# Designing a minibinder against the PP2A B55 subunit

How can a small protein grip a surface where greasy side chains lie among charged ones? Covering a leucine may mean crowding an arginine, and any charge taken out of water needs a new partner. That is the problem posed by this portion of the 55 kDa regulatory subunit B of serine/threonine-protein phosphatase 2A.

Target sequence: MDTEGPIEPDQTFEPVDQITWKFNQVKGNIDADVHTEADVISCVEFSHDGEYLATGDKGGRVVIFQRDQSGKNTVYSAFQSHEHEFDYLKSLEIDEKINQIRWLKKKNAANFILSTNDKTIKLWKMSE

The starting binder has 72 residues and meets the target with an N-terminal loop, a short strand, its first helix and the loop that follows.

Starting sequence: SKKKPKIEPYQFQFPPGNGDKDDKDIKKLIQILLDLIEKILDEEDIDDDNFEKPLEKVVKKLQKIKKKMADN

The two are predicted to dock like this:
């Protein structure tokens, strides 16, 4: 009864190099999830080769994660990049919040990171 | 045993200019300086054994820029 004409069924195909998005991890919610303003992540930046992930928070801290063999990012290093300051001339507090992180291009064994708050730019060397 | 990661501060602070300027102006200046510093250091191939000369070049270029701005 029904005539099944030739179907153009396989003319549409997906490109083999399509990007597939998968959930990996959430960062910024560590054990004993205490919600303080200082722990809010304010910037993120992958290294140029994707091996490292740097996060900065409103408390002035930078956390560096390294990708392990499973593709998970685990804590590699953490440090206080900018500290709370007081401007006595203006009687104002200087916010320690990390506004930006930049990875320098890696052409040798060392990794260099620039970090900034509202007033100061710092350079950090990360060595293994 | 593997080396433990170390963060060594090659801290030098790039002053954002006059301390009495508007917060918006300061943040804009910081962004410009950050982009410039990143570009210079990337071009100079900073590493463990050769970081002082690239940093000196950054300082010299920033001083030139500051001088040009003062002349105008």
């Amino acid at each position: 009864m029904d005539t099944e004409g030739p179907i153009e069924p396989d003319q549409t195909f997906e490109p083999v190099d399509q990007i597939t998005w998968k959930f990996n991890q959430v960062k910024g919610n560590i054990d004993a999830d205490v919600h303080t303003e200082a722990d809010v992540i304010s910037c993120v930046e992958f290294s140029h080769d994707g091996e490292y992930l740097a996060t900065g928070d409103k408390g002035g801290r930078v956390v560096i994660f390294q990708r392990d063999q499973s593709g998970k990012n685990t804590v590699y290093s953490a440090f206080q990049s900018h500290e709370h300051e007081f401007d006595y001339l203006k009687s104002l507090e200087i916010d320690e919040k990390i506004n930006q992180i930049r990875w320098l291009k890696k052409k040798n064994a060392a990794n260099f990171i620039l970090s900034t708050n509202d007033k100061t730019i710092k350079l950090w060397k990360m060595s293994e | 045993s593997k080396k433990k990661p170390k963060i060594e501060p090659y801290q030098f602070q790039f002053p954002p200019g006059n301390g009495d300027k508007d917060d918006k102006d300061i943040k804009k200046l910081i962004q410009i300086l950050l982009d410039l510093i990143e570009k210079i250091l990337d071009e100079e191939d900073i590493d463990d054994d050769n970081f002082e000369k690239p940093l000196e070049k950054v300082v010299k270029k920033l001083q030139k820029i500051k001088k040009k701005m003062a002349d105008n």

All structures and binding outcomes here are computed, not measured. Mutations are always in the binder, and each variant is compared with the parent, the best design so far.

## The strand and the adjoining loop

Will P15→K let the binder engage the target more strongly? Yes, more strongly, by prediction. The loop proline has no steady partner, whereas lysine forms a salt bridge with target E85 and rests against target T120. Binder K27 also pairs with target D118, so the gain may not be purely local. This variant becomes the parent.

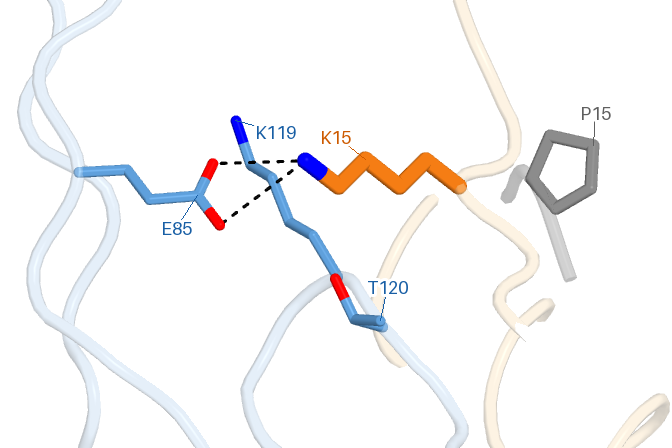
P15→K near target E85, K119 and T120, with the old side chain gray, the new one orange and target residues blue. Each close-up shows one of several predicted models, with close polar atoms joined by dashes; the text follows the consensus of the predictions, so the two can differ.

Does Q13→I/K15→R raise, lower or preserve predicted binding? It preserves it. On the strand, isoleucine keeps glutamine's contact with target K122 but loses target T120. Arginine retains the bridge to target E85 and hydrogen-bonds to T120. The parent stays, as it does after any tie.

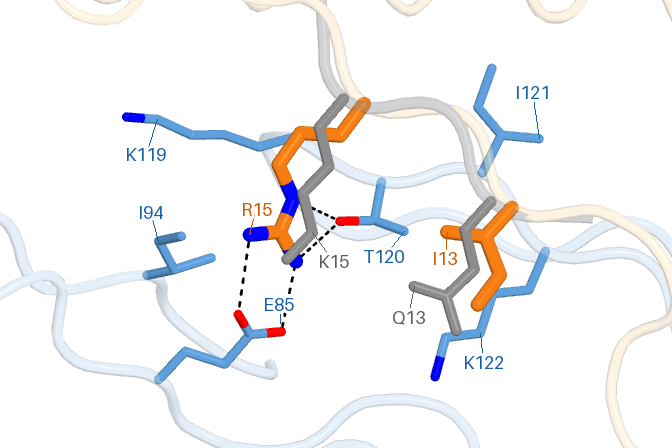
Q13→I/K15→R near target E85, T120 and K122.

## The first helix and the N-terminal loop

Does I30→M strengthen or weaken the modelled complex? It does neither. This helix position trades target T116 for D118 and T120 while staying against K119 and I121. Binder K27 loses its bridge to target D118 at no evident net cost.

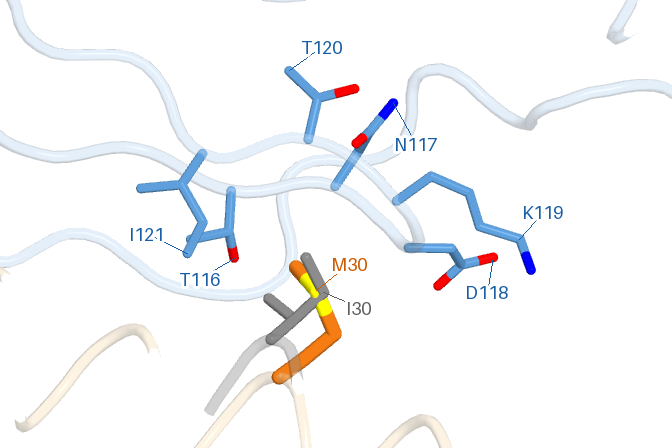
I30→M beside target T116, D118, K119, T120 and I121.

Will K6→R give the binder a firmer hold? No, the predicted hold is about the same. Both residues hydrogen-bond to target S127 backbone to backbone, a link that needs no particular side chain.

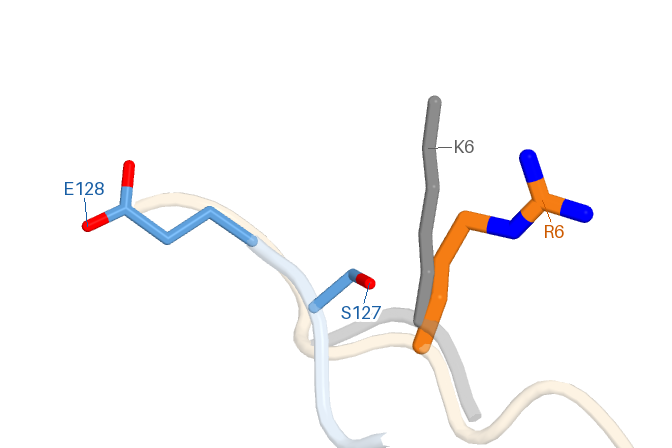
K6→R beside target S127 and E128.

Is predicted binding raised, lowered or preserved by L34→Q/D42→Y? It is lowered greatly, and no reliable bound arrangement emerges. In the parent helix, L34 nestles among target Q100, R102, L114, T116 and I121, while D42 hydrogen-bonds to the backbone of target K105. A polar amide in that partly greasy hollow could be responsible, as could the bulky tyrosine. Both are discarded.

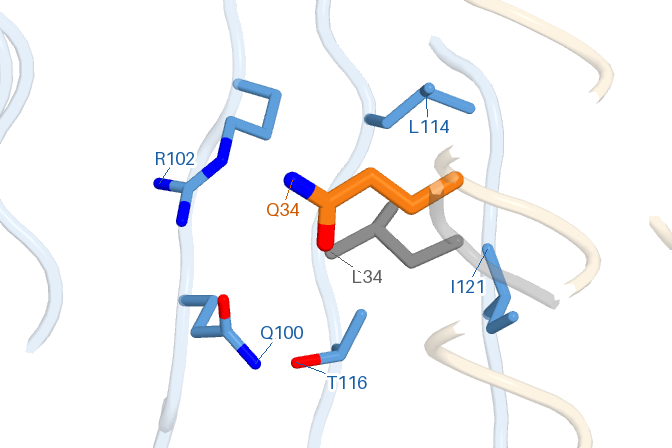
L34→Q, laid onto the parent's pose, among target Q100, R102, L114, T116 and I121.

Does K6→V/F12→I strengthen or weaken the complex? Neither, in the model. Valine keeps the backbone bond to target S127. On the strand, F12 only grazes target I121, K122 and L123, and isoleucine settles against L123. Neither the charge nor the ring seems essential in this parent, which is retained.

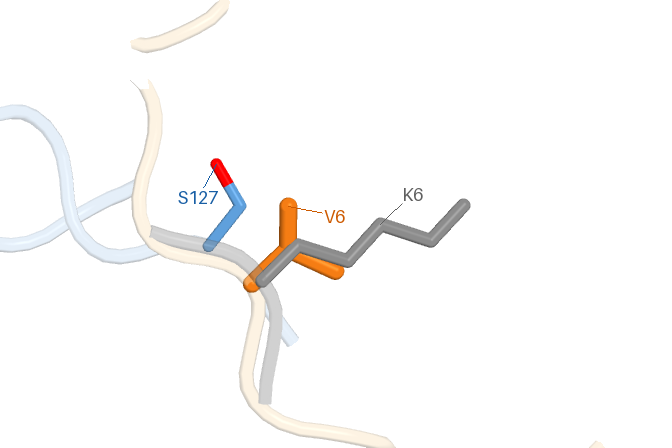
K6→V beside target S127.

Will K27→R/L34→E let the binder engage more strongly? No, predicted engagement is far weaker, and the binder cannot be placed with confidence. Arginine keeps the charge that pairs K27 with target D118, but glutamate would bring a carboxylate against target L114 and I121. L34 is the common element in both collapses, which suggests it is an anchor, though it is never changed alone.

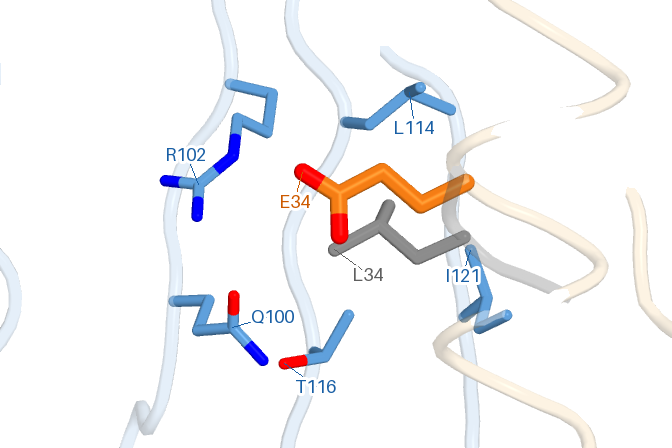
L34→E, laid onto the parent's pose, among target Q100, R102, L114, T116 and I121.

## Around the target's T120

Does K15→Y raise, lower or preserve binding? It is predicted to preserve it. Tyrosine gives up target E85 and T120 and leans on target K119. The salt bridge is therefore dispensable: perhaps any long side chain that reaches the target does better than proline here. K15 stays.

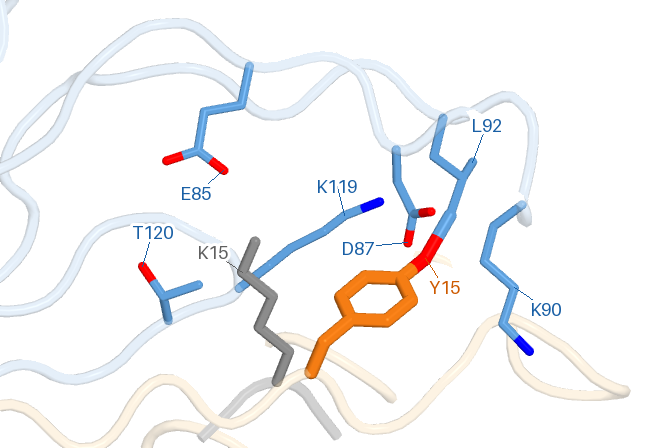
K15→Y near target E85, K119 and T120.

Does Q13→Y/I30→F strengthen or weaken the modelled complex? It weakens it. Tyrosine gains a hydrogen bond to target E85 but leaves K122, and phenylalanine adds target D118 to isoleucine's contacts. Binder K27 loses its bridge, though I30→M tolerates that same loss. The rigid rings may fit awkwardly, but neither can be blamed separately.

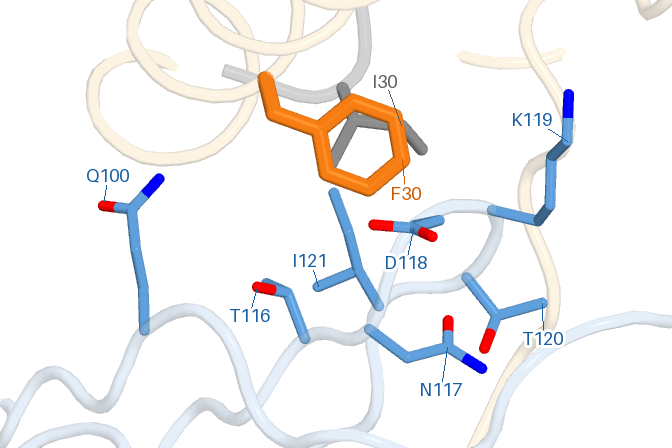
I30→F beside target T116, D118, K119 and I121.

Will I30→V improve engagement? No, it is expected to stay about the same. The shorter side chain loses target T116 but still covers K119 and I121. Valine, isoleucine and methionine all serve, suggesting a need for nonpolar cover without an exact shape.

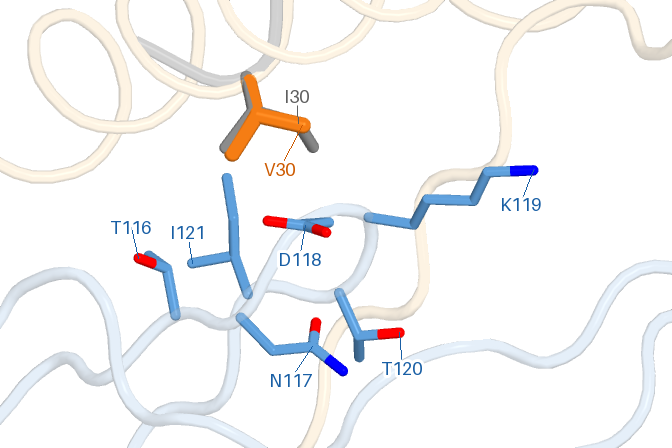
I30→V beside target T116, K119 and I121.

## The helix against the target's L104

Is computed binding raised, lowered or preserved by L41→A? It is lowered. Leucine spans target L104 and L123, whereas alanine reaches only L104, and binder D42 also slips off L104. The methyl group probably leaves too much hydrophobic surface uncovered, so L41 stays.

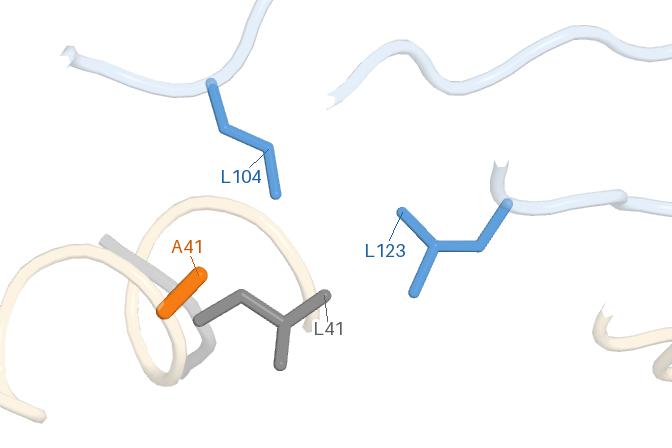
L41→A beside target L104 and L123.

Does E38→D strengthen or weaken the complex? It weakens it in the prediction. Glutamate lies against target R102 and L104; aspartate, one methylene shorter, forms a salt bridge with R102 but leaves L104. Binder L41 also loses target L123, and D42 its bond to target K105. The ion pair apparently cannot repay these losses.

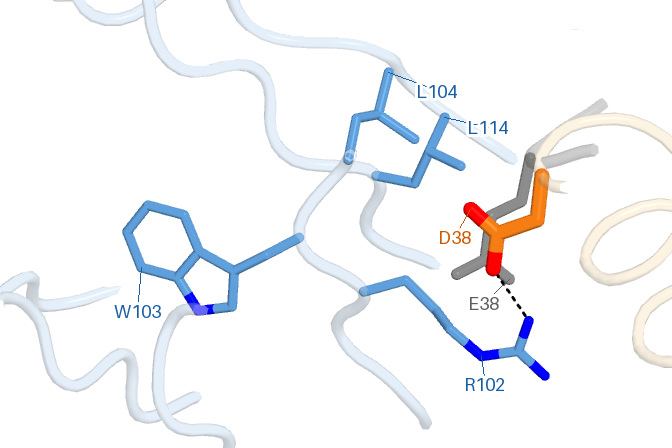
E38→D near target R102, L104 and L114.

Will D42→E let the binder engage more strongly? Yes, according to the model. Glutamate still touches target L104 and K105 and bonds to the K105 backbone, while a backbone bond to target K107 disappears. Extra reach may ease the fit, but the distant N-terminal loop also shifts, and the contacts give no clear explanation. E42 joins K15 in the new parent.

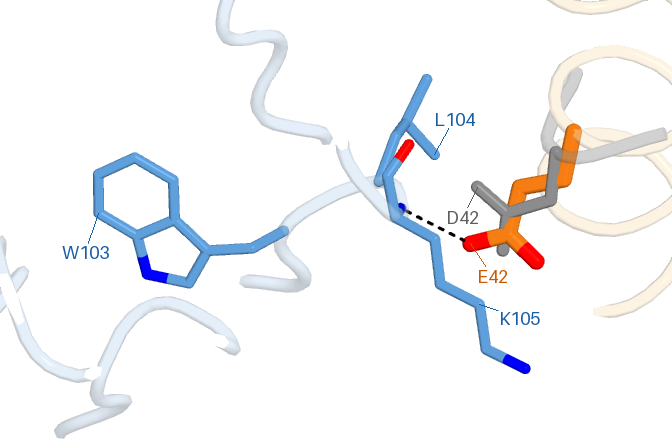
D42→E beside target W103, L104 and K105.

## The flanking loops and the helix face

Does P9→S raise, lower or preserve predicted binding? It lowers it. Serine sits closer against target W124, which proline only brushes, but neighbouring contacts rearrange and binder Y10 leaves target K122. Proline's ring restricts the backbone, so its value may lie in shaping the loop.

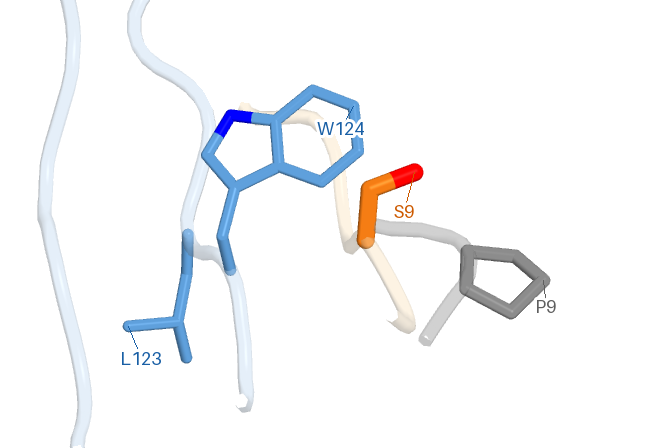
P9→S beside target L123 and W124.

Does E8→S/K27→E strengthen or weaken the modelled complex? It weakens it. Serine keeps the backbone bond to target K125 and adds a hydrogen bond to S127, but forfeits the K125 salt bridge. Reversing the charge at 27 ends its pairing with target D118 and may introduce repulsion. Either change could account for the decline.

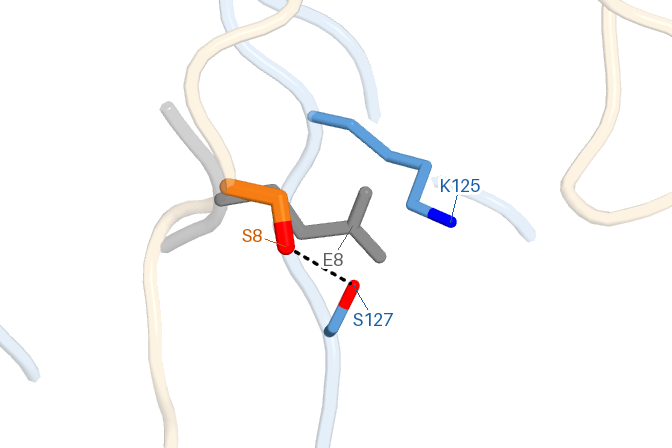
E8→S beside target K125 and S127.

Will K6→R/E38→V let the binder engage more strongly? Yes, the prediction is for stronger engagement. Arginine repeats the contacts that lysine now makes with target Y76 and S127. Valine gives up the bridge to target R102 but fits against R102, L104 and L114. Since K6→R is neutral in an earlier parent, added hydrophobic contact at 38 is the likelier cause, though it is not isolated. Both mutations are carried forward.

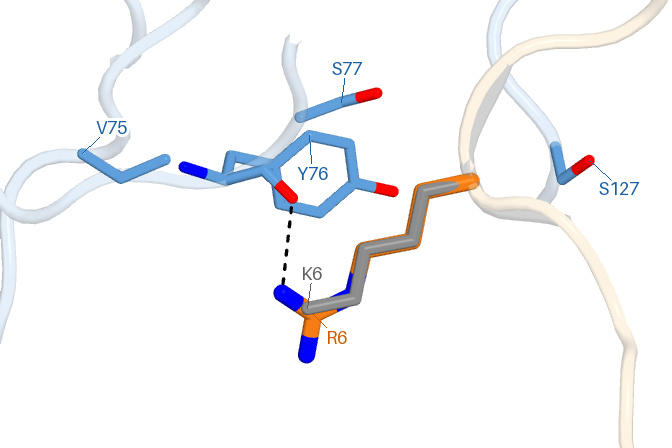
K6→R beside target V75, Y76, S77 and S127.

Is predicted binding raised, lowered or preserved by P5→L/Q13→D? It is lowered. Leucine touches target Y52, Y76, M126 and E128 but loses proline's backbone bond to S127. Aspartate keeps target K122 and drops T120, and binder F12 loses its backbone bond to target L123. Disturbed strand pairing may outweigh the new packing, whichever mutation causes it.

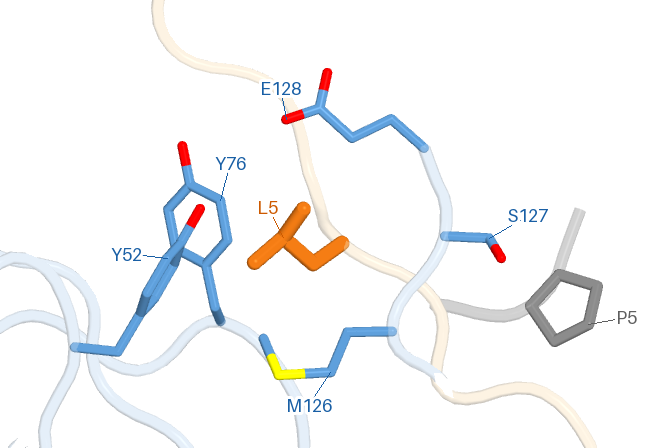
P5→L, with the parent laid onto the new pose, near target Y52, Y76, M126, S127 and E128.

Does D47→Y strengthen or weaken the complex? The model says it weakens it. In the loop after the helix, aspartate hydrogen-bonds to target N108 and the backbone of A110. Tyrosine merely rests on N108, so this site seems to prefer a compact hydrogen-bond acceptor.

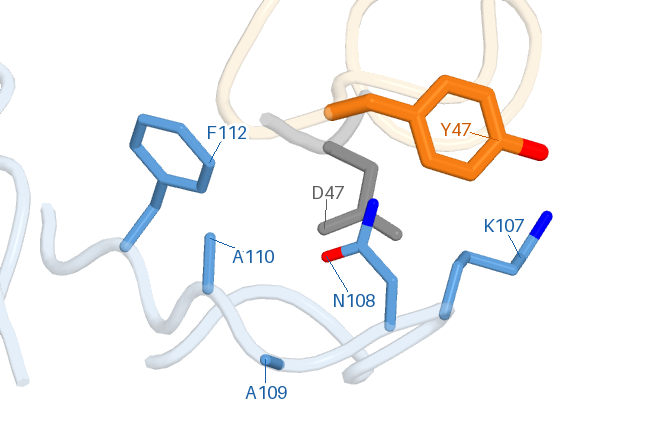
D47→Y near target N108, A109 and A110.

Will P9→S, made in the present parent, improve engagement? No, predicted engagement is weaker. Serine again lies against target W124, while binder Y10 loses target K122 and W124, and binder Q11 loses its backbone bond to target L123. This supports the idea that proline keeps its neighbours in position.

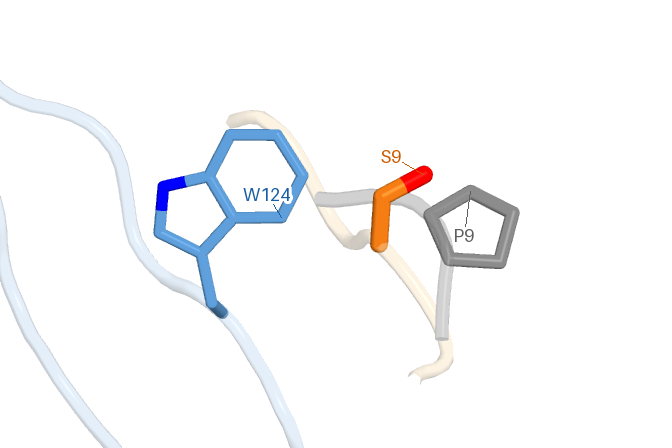
P9→S beside target W124.

## What this target wants from a binder

The best design carries K6→R/P15→K/E38→V/D42→E. Its modelled interface is confident, and it is predicted to bind far better than the start.

Final sequence: SKKKPRIEPYQFQFKPGNGDKDDKDIKKLIQILLDLIVKILEEEDIDDDNFEKPLEKVVKKLQKIKKKMADN

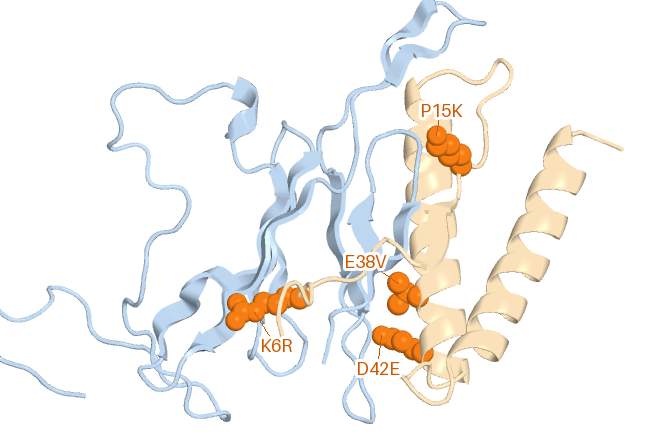
The final complex, with the target pale blue, the binder pale orange and side chains that differ from the start as orange spheres.

The predictions favor a hydrophobic helix face, made of binder I30, L34, I37, V38 and L41, over target L104, L114, I121 and L123. Leucine appears important at 34 and 41, position 30 accepts several nonpolar sizes, and 38 seems to reward packing more than charge. Around this face, they favor glutamate at 42 by target K105, aspartate at 47 by target N108, and a long side chain such as lysine at 15.

In the final model, binder residues 6 to 14 also make backbone bonds along target I121 to S127. Proline at 9 appears to support this pairing, while the side chain at 6 can vary.

The predictions disfavor alanine at 41, aspartate at 38, tyrosine at 47 and serine at 9. Paired mutations warn less directly against polar residues at 34, against removing E8's charge while reversing K27's, and against the tyrosine and aspartate tried at 13. A new salt bridge or extra packing is not enough if the surrounding fit suffers.